The target is an N-acetyltransferase from Lactiplantibacillus.

Target sequence: MVKSMEFTREAHRFYFNDETGKLAGEITFPAINDDQTWVIEHTFVRDDYGHQGIAGQLTRAVIEAARAEGKHIQPLCTYAKAYFDRHPEAADVLVTSSQSKE

Starting antibody Fv, with heavy (HC) and light (LC) chains each numbered sequentially: VH: EVQLQESGPGLVKPSETLSLTCTVSGDSITKYDQNWIRQPPGRALEWMGYISYRGSTEYSLSLRSRITISRDTSKNQYSLRLSSVTAADTAMYYCALYSRSTLAIDYWGQGTTVTVSS VL: DIVLTQSPSSLSASVGDRVTITCRASESNSDSNSDRLHWFQQKPGKAPKLLIYLVLFLQSGVPSRFSGSGSGTDFTLTISSLQPEDFATYYCQQKHGYTWTFGQGTKLEIK

A model of the two together, with the target as the first chain:
Amino acid sequence: MVKSMEFTREAHRFYFNDETGKLAGEITFPAINDDQTWVIEHTFVRDDYGHQGIAGQLTRAVIEAARAEGKHIQPLCTYAKAYFDRHPEAADVLVTSSQSKE
Amino acid sequence: EVQLQESGPGLVKPSETLSLTCTVSGDSITKYDQNWIRQPPGRALEWMGYISYRGSTEYSLSLRSRITISRDTSKNQYSLRLSSVTAADTAMYYCALYSRSTLAIDYWGQGTTVTVSS
Amino acid sequence: DIVLTQSPSSLSASVGDRVTITCRASESNSDSNSDRLHWFQQKPGKAPKLLIYLVLFLQSGVPSRFSGSGSGTDFTLTISSLQPEDFATYYCQQKHGYTWTFGQGTKLEIK
């Protein structure tokens, strides 16, 4: 059973802490291209939270925020690239060659 | 408008230390990674190293034993020291800033030539 | 230890030509590090100028005739219709881990 996570949002970061207040997972997505593109540059889930689908939930949180805010996503980190390869339904937010000029 | 200017001696004797300073205006250097890049006459660009926005340093493998990059944030300046120079260190030297808005080195000084000669 | 090899090392072309320059990263690859690839233009006596960052994004003020593509170890800079101001030397640059490497450069000359 996949546990639905709640993440804390900063301007270009989602994260969550464990019960002791220590960082347990995060995703960072700095803005480039005149603030029109978020680059997913870092995805981290601590080993004791691994294999629970949390990295996927973090990535989906960024995708949903990008849709809501009218942003495109450039996946840079290995996890994010693999996520978009596996999830063609998320391709609407991806940067394409026609959008790279912006 | 961010502007960078290199300064320092244009002539250095072999075996001595090359020392340059980059003065930055228009923004605080602590928002950037502060880089040094050089170019021997007629040759390719060579990245030398940086001091990060947090103050940590990274150096190219080939120069690591001879290079020090430091900064003075109160003067908005950072510096290069390259010890034990030879004629192979004769080059144009650039200071340059890595910015988070491009994730690239997108601000450059005009460069200063350093000649290593007896 | 990433080595970036550009091809060709030099070329001659005419105004209006389509020009393609390649950059190949050596054996040490990481998907996240490979996409930290940038292109610079340098005219004689001038500092390098950022053209394209992160493989495909045009820097502000760069004409749309410039484009970038590639992934993995193979990257391409294309000029769709060469202009007189484009005769320069072009460098690729990649961040790998905490260090940066430039390619050897490609000199683009008027035919």
């Amino acid at each position: 059973m996949v546990k639905s996570m709640e993440f804390t949002r900063e301007a270009h970061r989602f994260y969550f802490n464990d019960e002791t207040g220590k960082l347990a997972g995060e995703i960072t997505f700095p803005a480039i291209n005149d603030d029109q593109t978020w680059v997913i540059e870092h995805t981290f889930v601590r080993d004791d939270y691994g294999h629970q689908g949390i990295a996927g939930q973090l990535t989906r949180a960024v995708i949903e925020a990008a849709r809501a805010e009218g942003k495109h996503i450039q996946p840079l980190c290995t996890y994010a690239k693999a996520y978009f390869d596996r999830h063609p339904e998320a391709a609407d937010v991806l940067v394409t060659s026609s959008q790279s000029k912006e | 408008e961010v502007q960078l200017q290199e300064s320092g001696p244009g002539l250095v004797k072999p075996s001595e230390t090359l020392s340059l300073t980059c003065t930055v205006s228009g923004d605080s250097i602590t928002k950037y990674d502060q880089n040094w890049i050089r170019q021997p006459p007629g040759r390719a660009l060579e990245w030398m190293g940086y001091i990060s926005y947090r103050g940590s340093t990274e150096y190219s493998l080939s120069l690591r034993s001879r290079i020090t990059i430091s900064r003075d944030t109160s003067k908005n300046q950072y510096s290069l020291r390259l010890s034990s120079v030879t004629a192979a260190d004769t080059a144009m030297y650039y200071c340059a800033l890595y910015s988070r808005s491009t994730l690239a080195i997108d601000y450059w000084g005009q460069g200063t030539t350093v000649t290593v000669s007896s | 230890d990433i080595v970036l090899t550009q091809s060709p090392s030099s070329l001659s072309a005419s105004v209006g030509d389509r020009v393609t320059i390649t950059c190949r990263a050596s054996e040490s690859n990481s998907d996240s590090n490979s996409d930290r690839l940038h292109w610079f233009q340098q005219k004689p006596g001038k500092a390098p100028k950022l053209l394209i960052y992160l493989v495909l994004f045009l820097q502000s003020g760069v004409p749309s005739r410039f484009s970038g593509s590639g992934s993995g170890t193979d990257f391409t800079l294309t000029i769709s219709s060469l202009q007189p101001e484009d005769f320069a030397t072009y460098y690729c640059q990649q961040k790998h881990g905490y260090t940066w490497t430039f390619g050897q450069g490609t000199k683009l000359e008027i035919k």

All structures and binding effects described here are computed, not measured.

## Design 1: HC 100, LC 56 and 57

Lysine in place of HC Arg100, methionine in place of LC Leu56 and tyrosine in place of LC Phe57 are together predicted to favor binding. HC Arg100 only grazed the target, whereas the lysine forms a salt bridge with target Glu41. LC Tyr57 keeps most of its predecessor's packing and adds a hydrogen bond to target Gln74, while LC Met56 makes only light contact. No single replacement can take the credit, and all three carry forward.

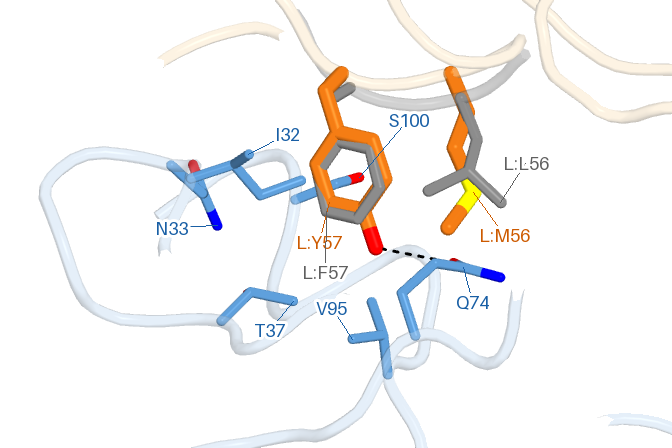
Tyrosine at LC 57 and methionine at LC 56 near target Ile32, Gln74 and Ser100, with old side chains gray, new ones orange and target residues blue. Dashes in these pictures mark polar contacts in a single prediction; the text counts only contacts that most of the models share.

## Design 2: LC 36, 53 and 57

For isoleucine in place of LC Arg36, phenylalanine in place of LC Tyr53 and leucine in place of LC Tyr57, the predicted binding outlook is strongly negative. No reliable complex emerges. LC Arg36 lay against target Leu76, and the tyrosines hydrogen-bonded to target Asn33 and Gln74. Removing both hydroxyls may contribute to the loss.

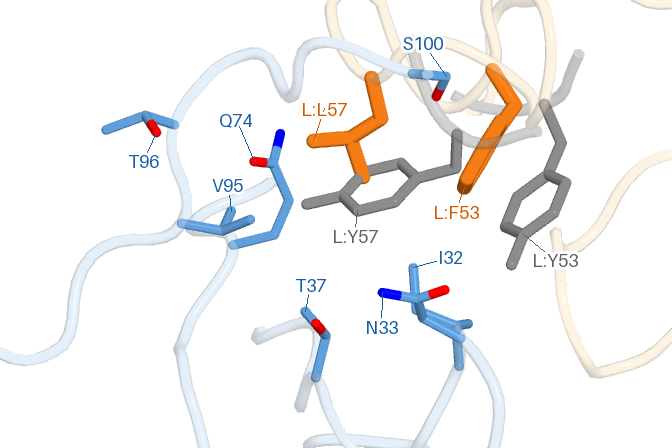
Leucine at LC 57 and phenylalanine at LC 53, with target Ile32, Asn33 and Gln74.

## Design 3: HC 103, LC 35, 53 and 56

With phenylalanine in place of HC Leu103, tryptophan in place of LC Asp35, histidine in place of LC Tyr53 and tyrosine in place of LC Met56, predicted binding is much weaker than for the best design so far. The model finds no convincing placement. Tryptophan cannot reproduce the salt bridge from LC Asp35 to target Lys81, though that is only one possible cause.

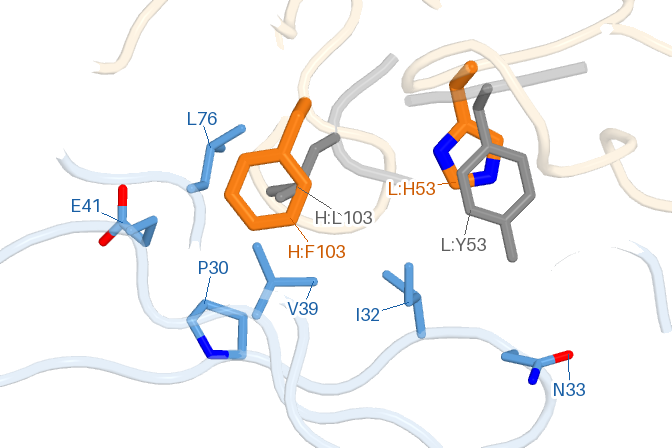
Phenylalanine at HC 103 and histidine at LC 53, with target Pro30, Ile32 and Val39.

## Design 4: HC 101

Against the best design so far, methionine in place of HC Ser101 is predicted to make a poorer binder. The serine brushed target Ala31, Ile32 and Asn33, and methionine brushes just the first two. Such faint contacts do not explain the decline.

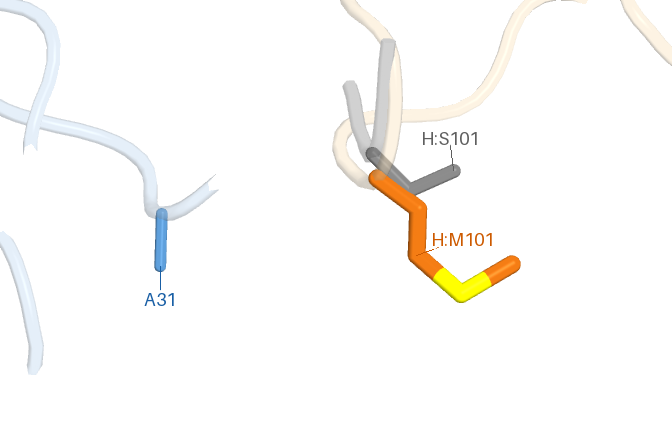
Methionine at HC 101 beside target Ala31.

## Design 5: LC 53

With phenylalanine in place of LC Tyr53, interaction with the target is expected to be disfavored. This framework residue still packs against target Ile32, but its hydrogen bond to the backbone of target Asn33 disappears, as does LC Tyr57's contact with that residue. Since only a hydroxyl is removed, that group probably helps secure the target loop.

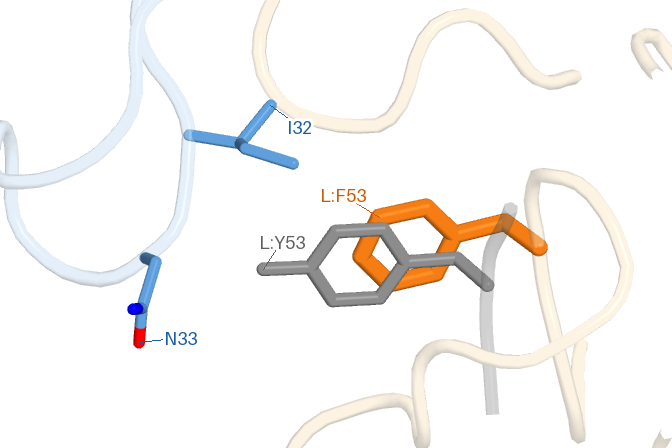
Phenylalanine at LC 53, with target Ile32 and Asn33.

## Design 6: LC 35, 53 and 57

Serine in place of LC Asp35, isoleucine in place of LC Tyr53 and serine in place of LC Tyr57 are predicted to disfavor binding strongly. The binding arrangement becomes uncertain. The charge paired with target Lys81 and two rings covering target Ile32 all go at once, so their costs cannot be separated.

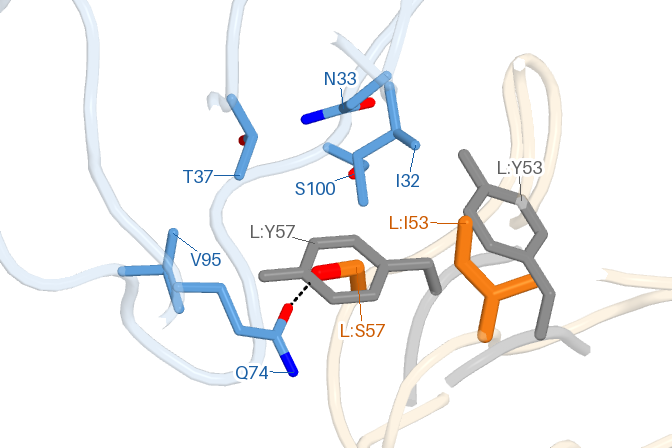
Serine at LC 57 and isoleucine at LC 53, with target Ile32, Asn33 and Val95.

## Design 7: HC 100, 102 and 103

For arginine in place of HC Lys100, isoleucine in place of HC Thr102 and threonine in place of HC Leu103, the computed outlook is strongly negative. No dependable pose is found. Arginine keeps the charge but may not reproduce the lysine's pairing with target Glu41, and threonine offers less nonpolar surface than leucine to target Pro30 and Val39.

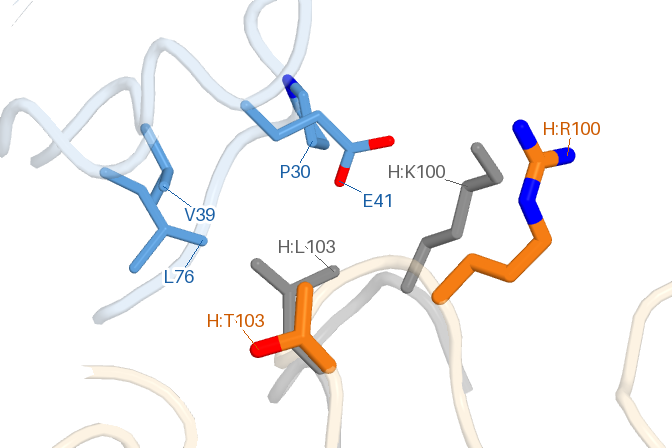
Arginine at HC 100 and threonine at HC 103, laid onto the earlier pose near target Val39 and Glu41.

## Design 8: HC 100 and 103, LC 54 and 56

With leucine in place of HC Lys100, phenylalanine in place of HC Leu103, phenylalanine in place of LC Leu54 and histidine in place of LC Met56, modelled binding is much weaker. The binder cannot be placed with confidence. Leucine cannot form the salt bridge to target Glu41. Both replaced leucines touched target Val39, so two rings there might also crowd each other.

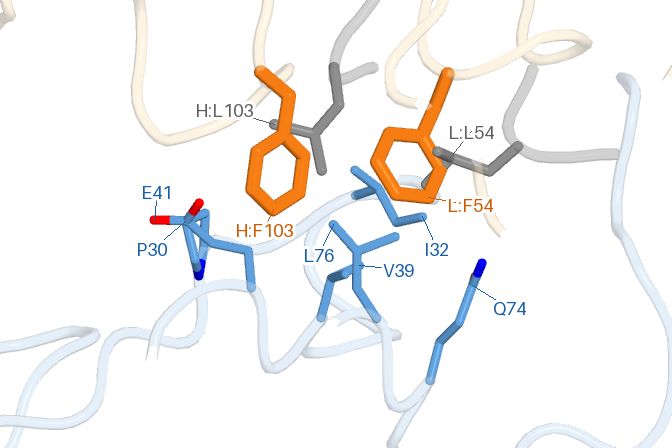
Phenylalanines at HC 103 and LC 54, with target Ile32, Val39 and Glu41.

## Design 9: LC 35

Glutamate in place of LC Asp35 is predicted to leave binding about unchanged. Both acids form a salt bridge with target Lys81, whose flexible side chain can presumably accommodate either length. The best design so far keeps aspartate.

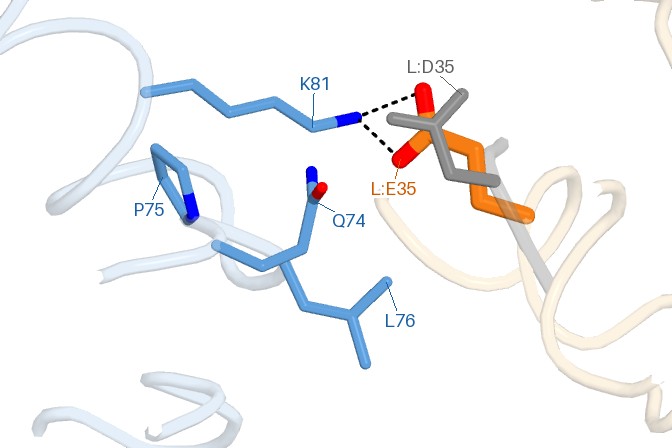
Glutamate at LC 35, with target Leu76 and Lys81.

## Design 10: HC 103

With alanine in place of HC Leu103, interaction is expected to be strongly disfavored. Packing against target Pro30 and Val39 is lost, and the alanine only skims target Glu41 and Leu76. The binder shifts, breaking the HC Lys100 salt bridge and the LC Tyr53 hydrogen bond. New hydrogen bonds from HC Tyr53 to target Glu26 and His42 do not compensate. Nonpolar bulk at HC 103 appears to anchor the pose.

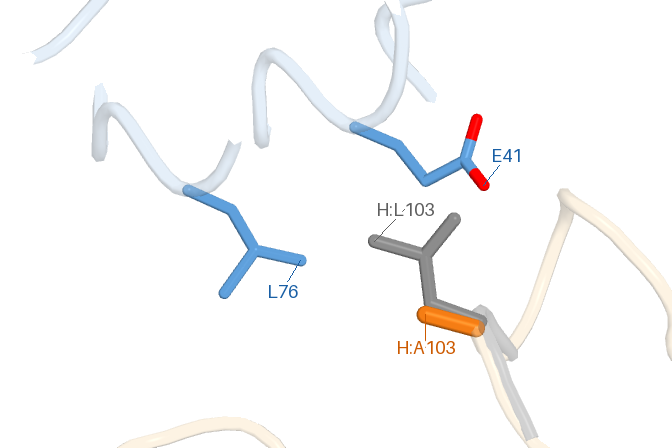
Alanine at HC 103 near target Glu41 and Leu76, with the old binder laid onto the new pose.

## Design 11: HC 103

Phenylalanine in place of HC Leu103, in CDR-H3, is predicted to favor binding. The ring keeps leucine's contacts with target Pro30 and Val39 and extends to Ile32, Glu41 and Leu76, apparently filling this largely nonpolar patch better. Elsewhere, LC Asp31 gains packing against target Lys81, and LC Met56 against target Ser97. This becomes the best design so far. Designs 3 and 8 contained the same replacement, so its companions probably masked the benefit.

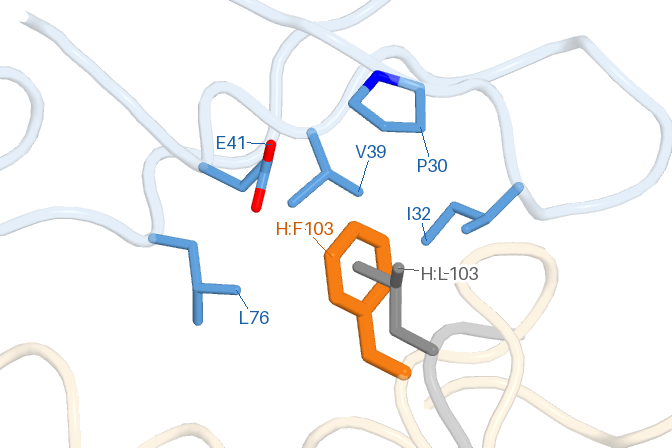
Phenylalanine at HC 103 among target Pro30, Ile32, Val39, Glu41 and Leu76.

## Design 12: HC 102 and 103, LC 57

For tyrosine in place of HC Thr102, aspartate in place of HC Phe103 and lysine in place of LC Tyr57, the predicted outlook is strongly negative. No credible complex results. Two well-packed rings give way to charges, which are costly to bury, and the aspartate could also repel target Glu41.

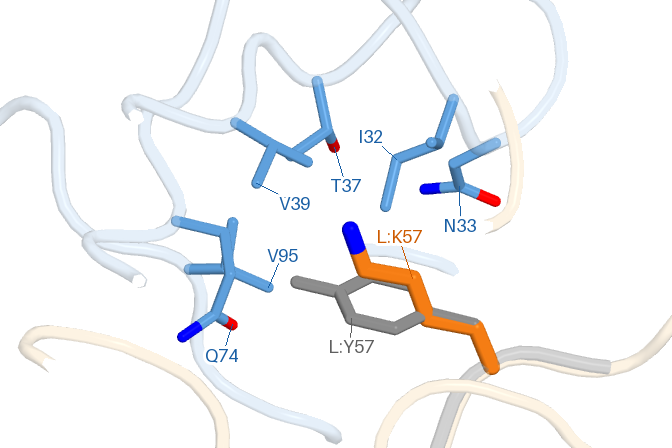
Lysine at LC 57, laid onto the earlier pose near target Ile32, Gln74 and Val95.

## Design 13: LC 57

With aspartate in place of LC Tyr57, computed binding is much weaker than for the best design so far. Tyrosine lay against target Ile32, Asn33, Gln74 and Val95, but aspartate holds no lasting contact. The binder moves, taking LC Tyr53 off target Ile32 and bringing HC Arg54 near the like charge of target Arg13. A short, charged side chain seems unable to substitute for the ring.

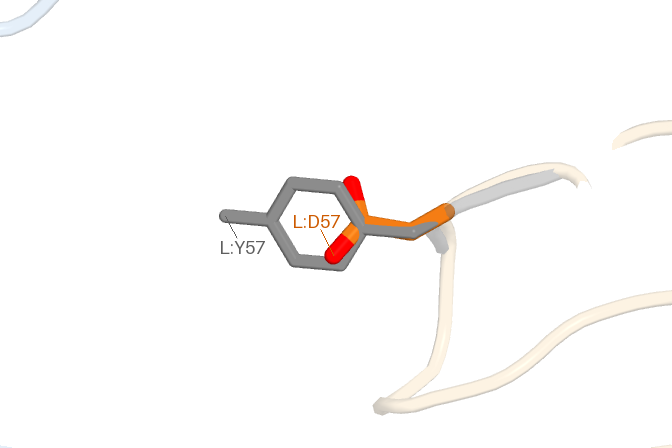
Aspartate at LC 57, with the old binder laid onto the new pose and no target residue near enough to draw.

## Design 14: HC 106, LC 29, 57 and 58

Glutamine in place of HC Asp106, serine in place of LC Asn29, phenylalanine in place of LC Tyr57 and asparagine in place of LC Leu58 are predicted to make a better binder. The first two positions have no persistent target contact before or after. LC Phe57 gives up the hydrogen bond to target Gln74 but adds packing against Thr37 and Ser100.

LC Leu58 had no stable contact, whereas the asparagine packs against target Lys101 and makes a backbone-to-backbone hydrogen bond with target Ser100. LC Ser64 also gains a hydrogen bond to target Lys101. A firmer hold on the target's C-terminal end may explain the gain, though no replacement is isolated. All four carry forward.

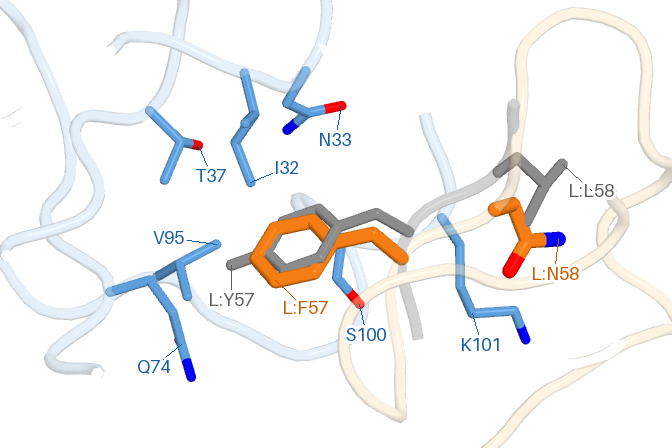
Phenylalanine at LC 57 and asparagine at LC 58, with target Gln74, Ser100 and Lys101.

## Design 15: HC 101, LC 31, 56 and 58

With aspartate in place of HC Ser101, glycine in place of LC Asp31, leucine in place of LC Met56 and leucine in place of LC Asn58, interaction is expected to be strongly disfavored. The first two positions touch the target lightly either way. The leucines merely graze its C-terminal stretch, and the hydrogen bonds to target Ser100 and Lys101 vanish. These involve backbone atoms, so the side chains may act indirectly by positioning the chains.

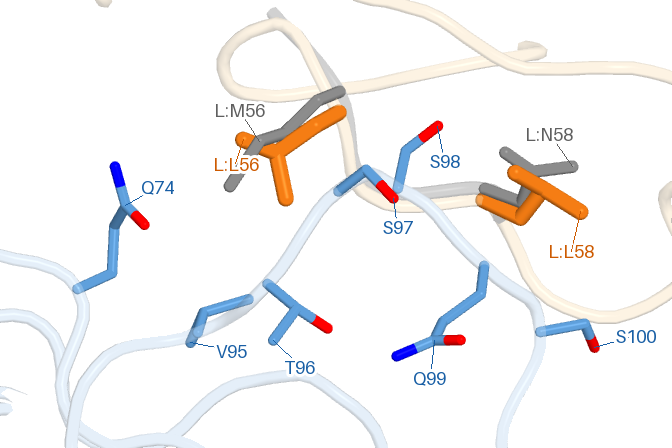
Leucines at LC 56 and 58 near target Val95, Ser98 and Ser100.

## What this target wants

Design 14 is the best overall, with a confidently modelled interface and much better predicted binding than the starting antibody.

Its sequence is: VH: EVQLQESGPGLVKPSETLSLTCTVSGDSITKYDQNWIRQPPGRALEWMGYISYRGSTEYSLSLRSRITISRDTSKNQYSLRLSSVTAADTAMYYCALYSKSTFAIQYWGQGTTVTVSS VL: DIVLTQSPSSLSASVGDRVTITCRASESSSDSNSDRLHWFQQKPGKAPKLLIYLVMFNQSGVPSRFSGSGSGTDFTLTISSLQPEDFATYYCQQKHGYTWTFGQGTKLEIK

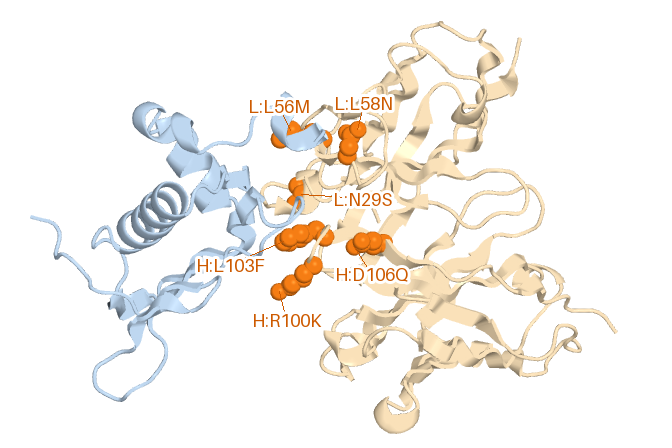
The final complex, with the target pale blue, the binder pale orange and side chains that differ from the start as orange spheres.

The predictions favor two aromatic anchors: phenylalanine at HC 103 over target Pro30, Ile32, Val39 and Leu76, and phenylalanine or tyrosine at LC 57 against target Ile32, Gln74 and Val95. They also favor tyrosine at LC 53, whose hydroxyl reaches the target Asn33 backbone.

Around these, the preferred designs pair lysine at HC 100 with target Glu41, and either acid at LC 35 with target Lys81. Methionine at LC 56 and asparagine at LC 58 accompany the hold on target Ser100 and Lys101. Of these choices, HC 100, LC 56 and LC 58 are less certain, since they only ever change in combination.

The predictions argue against small or charged side chains at either anchor, removing the LC Tyr53 hydroxyl, and methionine at HC 101.